Student: The target is an FHA domain-containing protein from a Verrucomicrobiae bacterium: MALLIYKDTGGRYFDFIVPSKPFTIGRSTMADVSIPDDERMSRVHCEIRREGGHYYIRDLDSKNGTWVNQERIKKSQIKFGDKIKVGHTILAFDS

The starting nanobody, numbered sequentially along its chain, is: QVQLVESGGGLVQAGGSLRLSCTASGRTSSSKARAWFRQAPGKEREFLATVDWSDGETYYMDSVKGRFTISRDKGKNTVYLQMDSLKPEDTAVYYCTAGTNRFQLLRYWGQGTQVTVSS

A model of the two together, with the target as the first chain:
């Protein structure tokens, strides 16, 4: 089972249960991982999907970029143990 | 702040059934989902099932699909886990949590409720 583990701006920890279908991270309440209080996150910031047995993250033309292990990306493969930064939020990709 | 209390655990023979309850109190208006996890001694925490509070839409891990049913009673602010066809490998402490949606779940762990399935 794959998870995204993160803390919101209020200090509350969350587990996001990673689905088999593509999902989004963003400030919008319409995003699957929704963090409305992160003012540096774009409304629909990035997308994660599974392709060919691997996970990929794609930046959706965000204002402040999508970062994987401190490296700015447009599209990148991610693996368990990777850290994703969007806005002020750091999400750990874990099993 | 949401406070969650699990109950309904106990000792049951293999093949038996139990119904767990999780009652929420405190500030519940921001909580739009409930979920069940379990943890057996020496094992990692295992996600089991989640339910959307508003529309009742569910999601189950394959390991419990068909045996476990998550449901909610909005009037009692309570989520249930009906566990049927119990096996010794279901022995664990069961925890509930709340979330902002079915897949975005708080990492709150109370005391949980012990389920022991004897052979």
């Amino acid at each position: 089972m794959a998870l995204l583990i993160y803390k919101d701006t209020g200090g509350r920890y969350f587990d996001f249960i990673v689905p088999s279908k593509p999902f989004t991270i963003g400030r919008s309440t319409m995003a699957d991982v929704s963090i409305p209080d992160d003012e540096r996150m774009s409304r629909v910031h990035c997308e994660i999907r599974r392709e060919g047995g691997h996970y990929y993250i794609r930046d959706l033309d965000s204002k402040n970029g999508t970062w994987v292990n401190q490296e700015r990306i447009k599209k990148s493969q991610i693996k368990f143990g990777d850290k994703i930064k969007v806005g002020h939020t750091i999400l750990a990709f874990d099993s | 702040q949401v406070q969650l209390v699990e109950s309904g655990g106990g000792l049951v023979q293999a093949g038996g059934s139990l119904r767990l309850s999780c009652t929420a109190s405190g500030r519940t208006s921001s909580s739009k989902a409930r979920a069940w996890f379990r943890q057996a001694p020496g094992k990692e925490r295992e996600f089991l099932a989640t339910v959307d509070w508003s529309d009742g839409e569910t999601y189950y891990m394959d390991s419990v699909k068909g045996r476990f049913t998550i449901s909610r009673d909005k009037g009692k602010n309570t989520v249930y886990l009906q566990m049927d066809s119990l096996k010794p490998e279901d022995t664990a402490v069961y925890y509930c949590t709340a979330g902002t949606n079915r897949f975005q779940l708080l990492r709150y762990w109370g005391q949980g409720t012990q389920v022991t399935v004897s052979s």

Tutor: All structures and effects here come from computation, not experiment.

Student: What does T100→E + F103→D do? In the binder's CDR3, T100 packs against target F14, while F103 touches target F16 and I17 and pairs backbones with I17.

Tutor: Predicted affinity decreases sharply, and no reliable pose emerges. Carboxylates probably suit these hydrophobic neighbors poorly, though neither mutation can be blamed individually.

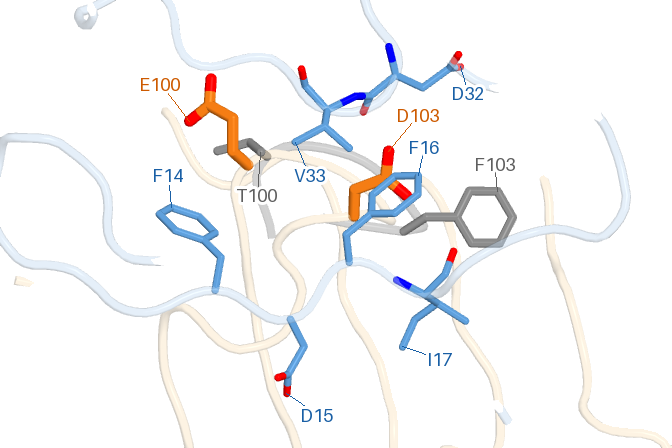
T100→E + F103→D overlaid on the baseline pose near target F14, F16 and I17, with old side chains gray, new ones orange and target residues blue. The close-ups each come from a single predicted structure, whose polar contacts are dashed; the text follows the consensus of the predictions, so the two can differ.

Student: And S31→L? This CDR1 serine makes no steady target contact.

Tutor: It is predicted to destabilize the complex greatly, leaving the pose uncertain. The contacts don't explain why.

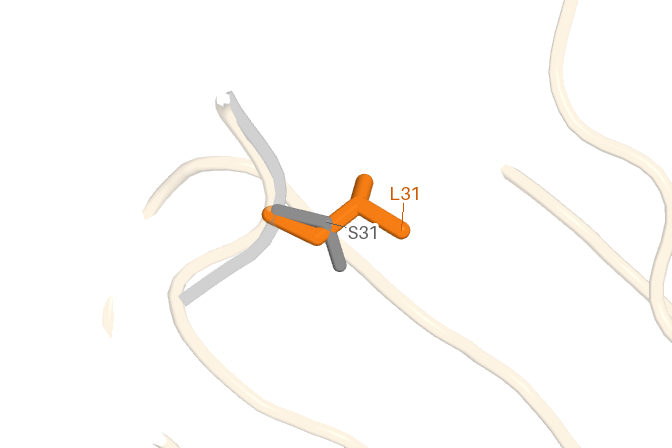
S31→L overlaid on the baseline pose, with no target residue nearby.

Student: How about D52→E + Q104→R + L106→R? D52 in CDR2 has no stable partner. In CDR3, Q104 hydrogen-bonds to target Y6 and the S34 backbone, and L106 rests on target R12 and F14.

Tutor: Predicted affinity decreases steeply, without a dependable pose. The arginines may disrupt Q104's hydrogen bonds or repel target R12.

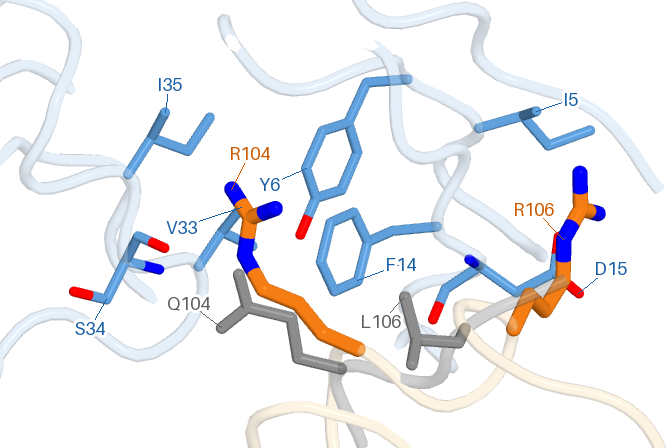
Q104→R + L106→R overlaid on the baseline pose near target Y6, F14 and S34.

Student: What if L106→N alone replaces that leucine on target R12 and F14?

Tutor: Predicted affinity decreases. The asparagine keeps F14 and hydrogen-bonds to target D15, but leaves R12. The pose shifts, and binder T100 and F103 lose their packing on F14 and I17, respectively. The new bonds apparently cannot repay the lost hydrophobic contact.

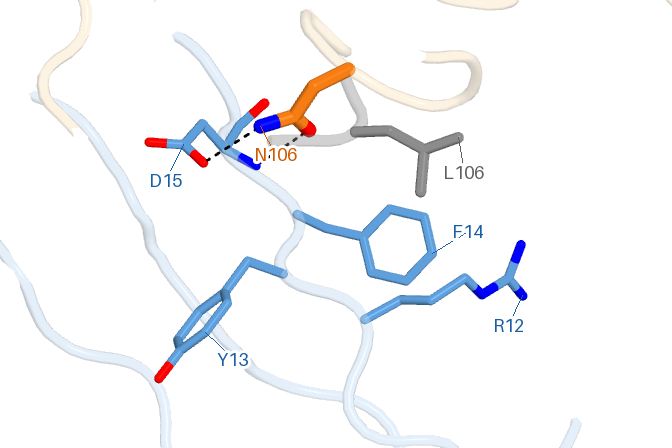
L106→N with target R12, F14 and D15.

Student: What about N101→K? This CDR3 asparagine hydrogen-bonds to the backbone of target D32.

Tutor: The mutation is predicted to stabilize the complex, so this variant becomes the baseline. Lysine bonds instead to the backbone of target T29 and A31, although binder Q104 stops packing against Y6. Its long, flexible side chain probably brings the amine within reach of that loop's carbonyls.

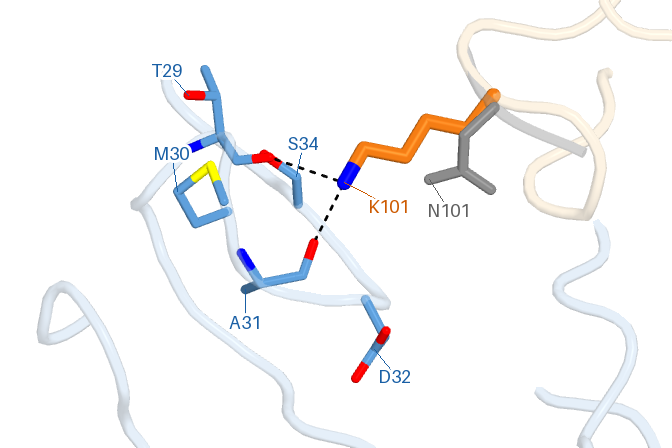
N101→K with target T29, A31 and D32.

Student: With K101 in place, what does S31→L do at that noncontacting CDR1 position?

Tutor: Predicted affinity again decreases substantially. The pose is unreliable, and the contacts offer no cause.

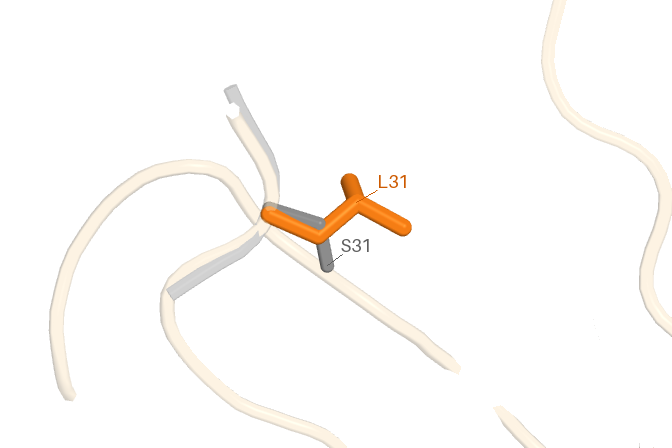
S31→L overlaid on the baseline pose, with no target residue close enough to draw.

Student: And F103→I, replacing the ring against target F16 and I17?

Tutor: A large destabilization is predicted, with no trustworthy pose. Isoleucine is hydrophobic too, so the ring's size or flatness may matter.

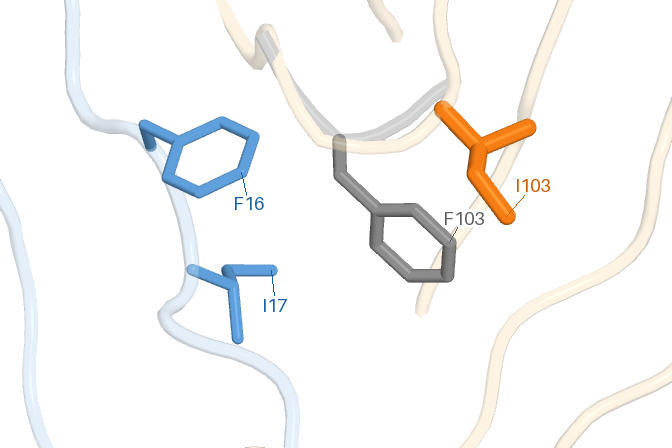
F103→I with target F16 and I17.

Student: What about K101→R + Q104→L + L106→Q? The old residues bond to target T29 and A31, bond to Y6 and S34, and pack on R12 and F14, respectively.

Tutor: Predicted affinity decreases markedly, and the pose is in doubt. Leucine cannot make glutamine's side-chain hydrogen bonds, and position 106 turns polar; either could contribute, as could the arginine.

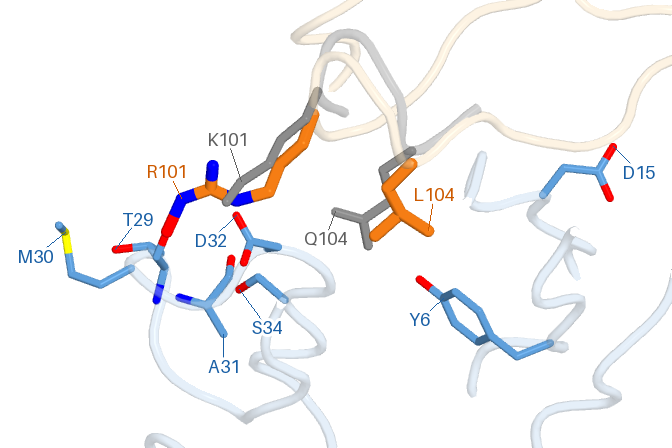
Q104→L + K101→R with target Y6, T29, A31 and S34.

Student: Next is T58→A + L106→F. T58 in CDR2 has no steady contact, and L106 lies against target R12 and F14.

Tutor: Predicted affinity increases, and both mutations enter the baseline. A58 makes no contact either, while F106 keeps both partners. An aromatic ring plausibly fits well against arginine and phenylalanine, but its contribution isn't isolated.

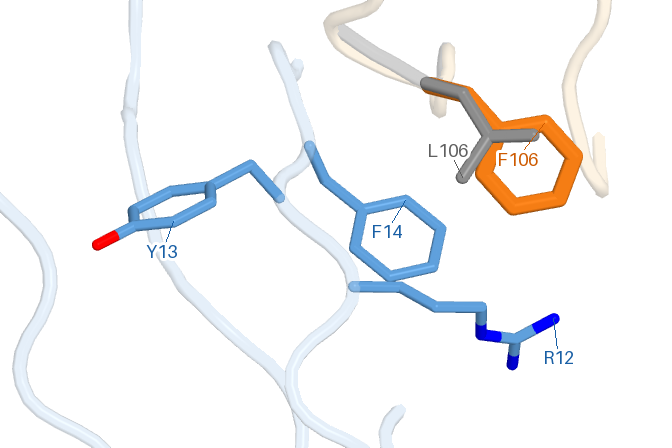
L106→F with target R12, Y13 and F14.

Student: What does S31→L + T100→L + Y108→K do? Only T100 has a steady partner, target F14; Y108 lies in CDR3.

Tutor: Together they are predicted to stabilize the complex, and all three carry forward. L100 still touches F14, perhaps covering it better, while L31 and K108 make no lasting contact. Credit can't be divided, and the contacts don't explain why S31→L is now tolerated.

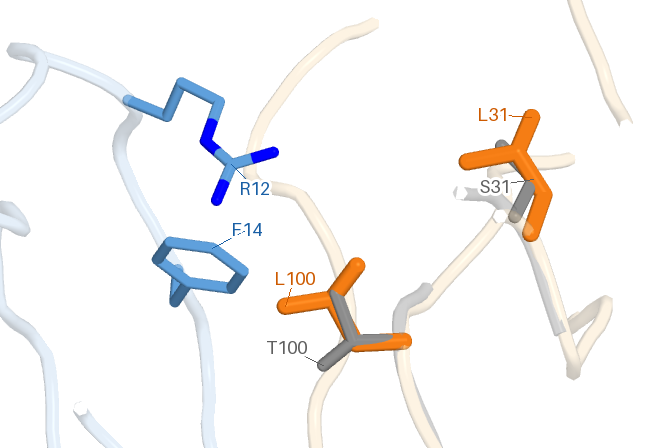
T100→L + S31→L with target R12 and F14.

Student: And F103→M + L105→N? F103 touches target F16 and I17. L105, also in CDR3, packs on I17 and pairs backbones with target D15.

Tutor: Predicted affinity decreases considerably. Methionine keeps the old contacts and adds target P19. Asparagine gains hydrogen bonds to target Y13 and D15 but leaves I17, and framework M61 loses target M1. Losing the ring or burying a polar amide may outweigh the gains.

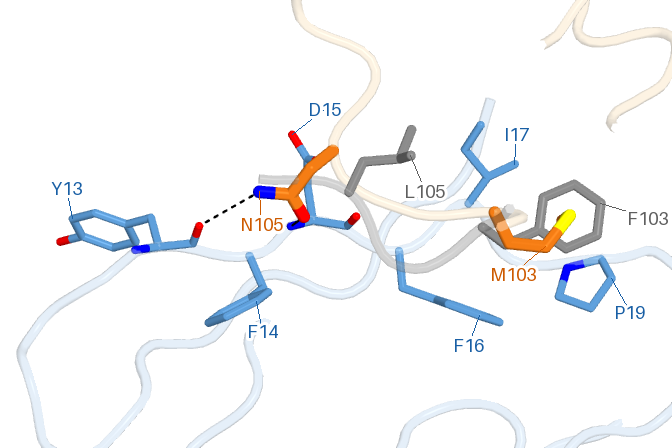
F103→M + L105→N with target Y13, D15, F16, I17 and P19.

Student: How about L100→Y + Q104→R + F106→K? All three touch target F14; Q104 also bonds to Y6 and S34, and F106 contacts R12.

Tutor: This variant is predicted to destabilize the complex strongly. The pose moves, and although Y100 stays on F14, R104 and K106 only graze the target. Long, charged side chains seem to be poor substitutes at those two positions.

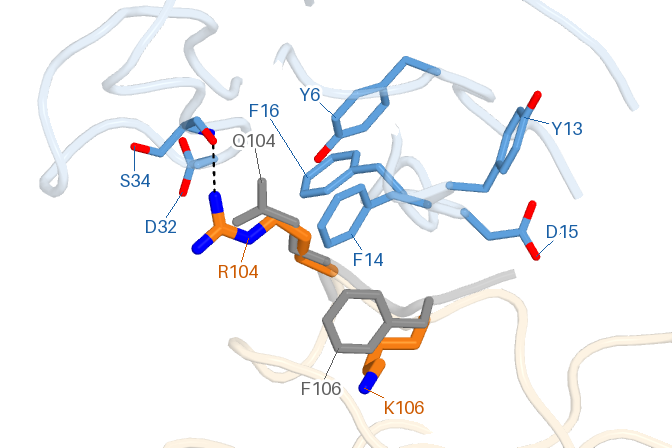
Q104→R + F106→K with target Y6, Y13, F14 and S34.

Student: What about F103→V + L105→V, where both old side chains lean on target I17?

Tutor: Predicted affinity decreases greatly. The backbone hydrogen bonds survive, but the valines pack only on target F16 and D15, respectively, and binder M61 loses M1. Their short, branched shapes probably fit poorly around I17.

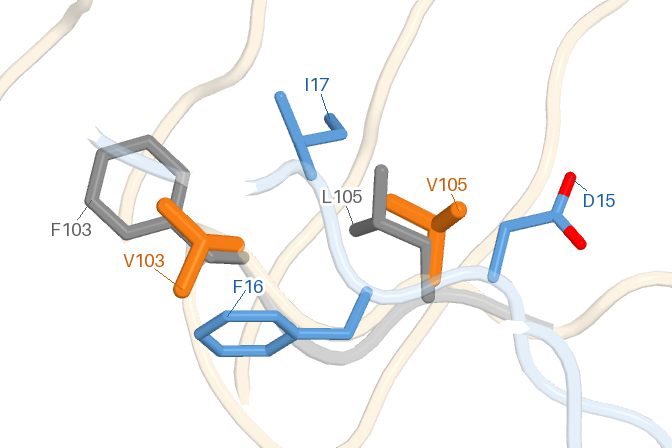
L105→V + F103→V with target D15, F16 and I17.

Student: And L105→I alone, at the leucine that meets target D15 and I17?

Tutor: Predicted affinity decreases. The backbone bond to D15 remains, but packing on I17 disappears. Since these residues are isomers, branching next to the backbone is a likely problem.

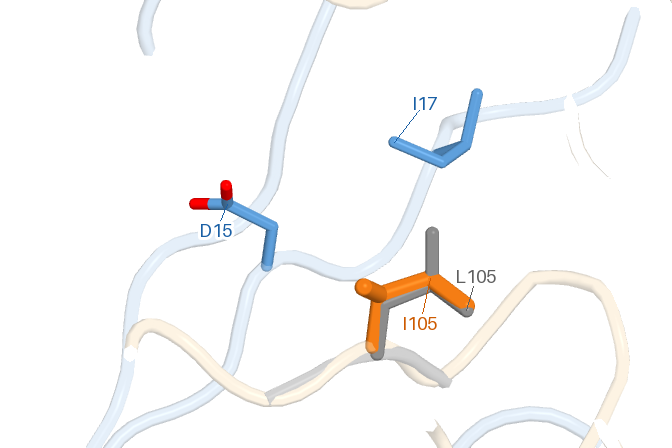
L105→I with target D15 and I17.

Student: What does F103→I do on this baseline, where the ring still meets target F16 and I17?

Tutor: It is predicted to destabilize the complex severely, even though isoleucine keeps both partners and the backbone bond. The contacts alone don't explain this; the ring presumably fits more snugly.

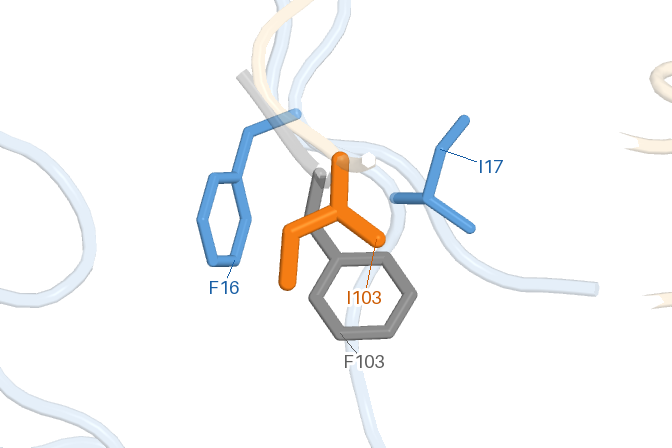
F103→I beside target F16 and I17.

Student: What about R107→F? This CDR3 arginine packs along target I5, Y13, F14 and D15, pairs backbones with Y13 and forms a salt bridge with D15.

Tutor: There is a large decrease in predicted affinity. Phenylalanine keeps the backbone bond and most packing, but loses I5 and the salt bridge. Framework R45 now pairs with D15, apparently without compensating, which suggests the charge belongs at 107.

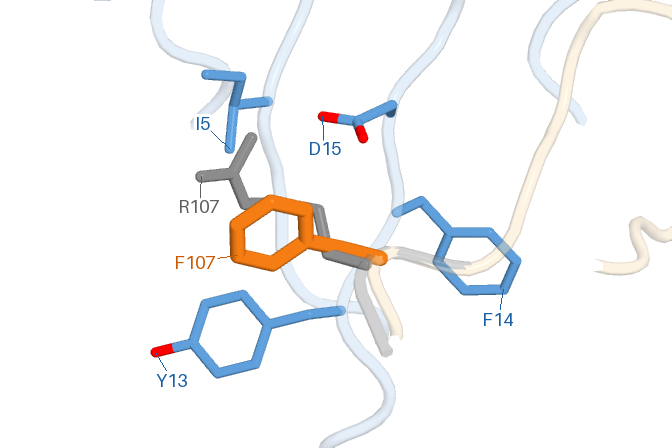
R107→F with target I5, Y13, F14 and D15.

Student: And L100→F + L105→A? L100 touches target F14, while L105 meets D15 and I17.

Tutor: Predicted affinity is essentially unchanged, so the baseline stays. F100 adds target R12, which binder F106 loses, and Q104 loses its bond to S34. A105 keeps the backbone bond but leaves I17, which binder Y59 now touches. Gains may offset losses, and leucine appears not to be indispensable at 105.

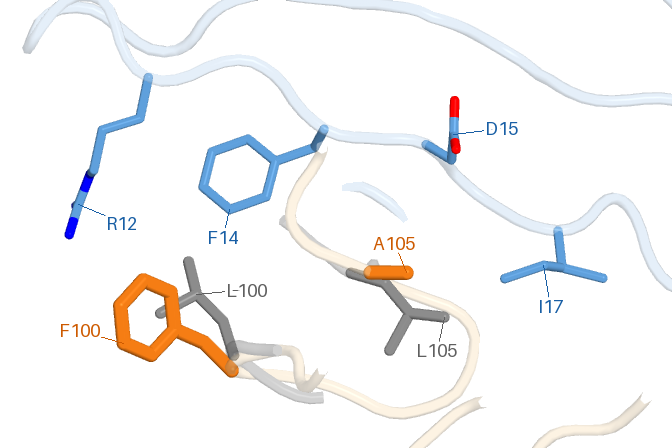
L105→A + L100→F with target R12, F14, D15 and I17.

Student: How about F106→R + R107→P? F106 covers target R12 and F14, and R107 bonds to Y13 and D15.

Tutor: The pair is predicted to destabilize the complex heavily. R106 keeps its packing and bonds to the Y13 backbone, but puts positive charge beside target R12. Proline, lacking both a charge and a backbone NH, loses the salt bridge and backbone pairing. Both mutations probably hurt.

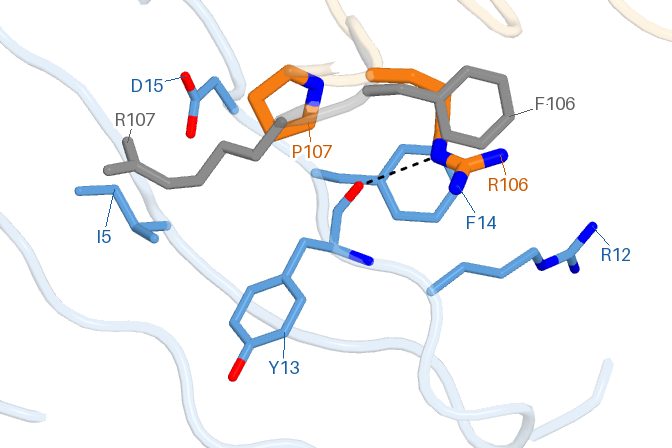
R107→P + F106→R with target R12, Y13, F14 and D15.

Student: And R107→Y, replacing the arginine that bridges to target D15?

Tutor: Predicted affinity decreases sharply, and no pose is dependable. Like phenylalanine, tyrosine lacks the positive charge that D15 seems to favor.

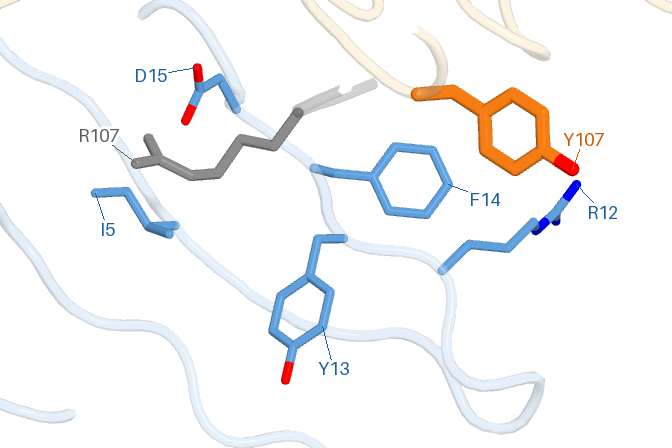
R107→Y overlaid on the baseline pose near target I5, Y13, F14 and D15.

Student: Which variant is best overall?

Tutor: The one carrying S31→L + T58→A + T100→L + N101→K + L106→F + Y108→K. Its modelled interface is confident, and its predicted affinity is far above the starting design's: QVQLVESGGGLVQAGGSLRLSCTASGRTSSLKARAWFRQAPGKEREFLATVDWSDGEAYYMDSVKGRFTISRDKGKNTVYLQMDSLKPEDTAVYYCTAGLKRFQLFRKWGQGTQVTVSS

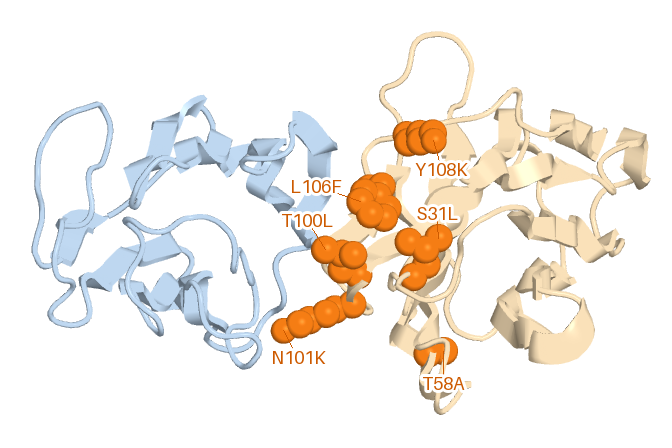
The final complex, with the target pale blue, the binder pale orange and mutated side chains as orange spheres.

Student: What does this target want from a binder?

Tutor: The predictions favor a CDR3 lying along the target's Y13 to I17 strand, with backbone hydrogen bonds from binder positions 103, 105 and 107. Framework F47 and M61 add packing around target M1.

Single mutations give the clearest support for lysine at 101 reaching the T29 and A31 backbone, phenylalanine at 103 against F16 and I17, and arginine at 107 pairing with D15. Leucine is preferred to isoleucine at 105, though alanine is tolerated alongside F100. Largely combined mutations suggest hydrophobic side chains at 100 and 106 over target F14, and glutamine at 104 bonding to Y6 and S34.

The predictions disfavor acids at 100 and 103 together, polar or positively charged residues at 106, valine or isoleucine at 103 and 105, and replacing R107. Extra hydrogen bonds do not appear to rescue a variant that gives up this hydrophobic fit.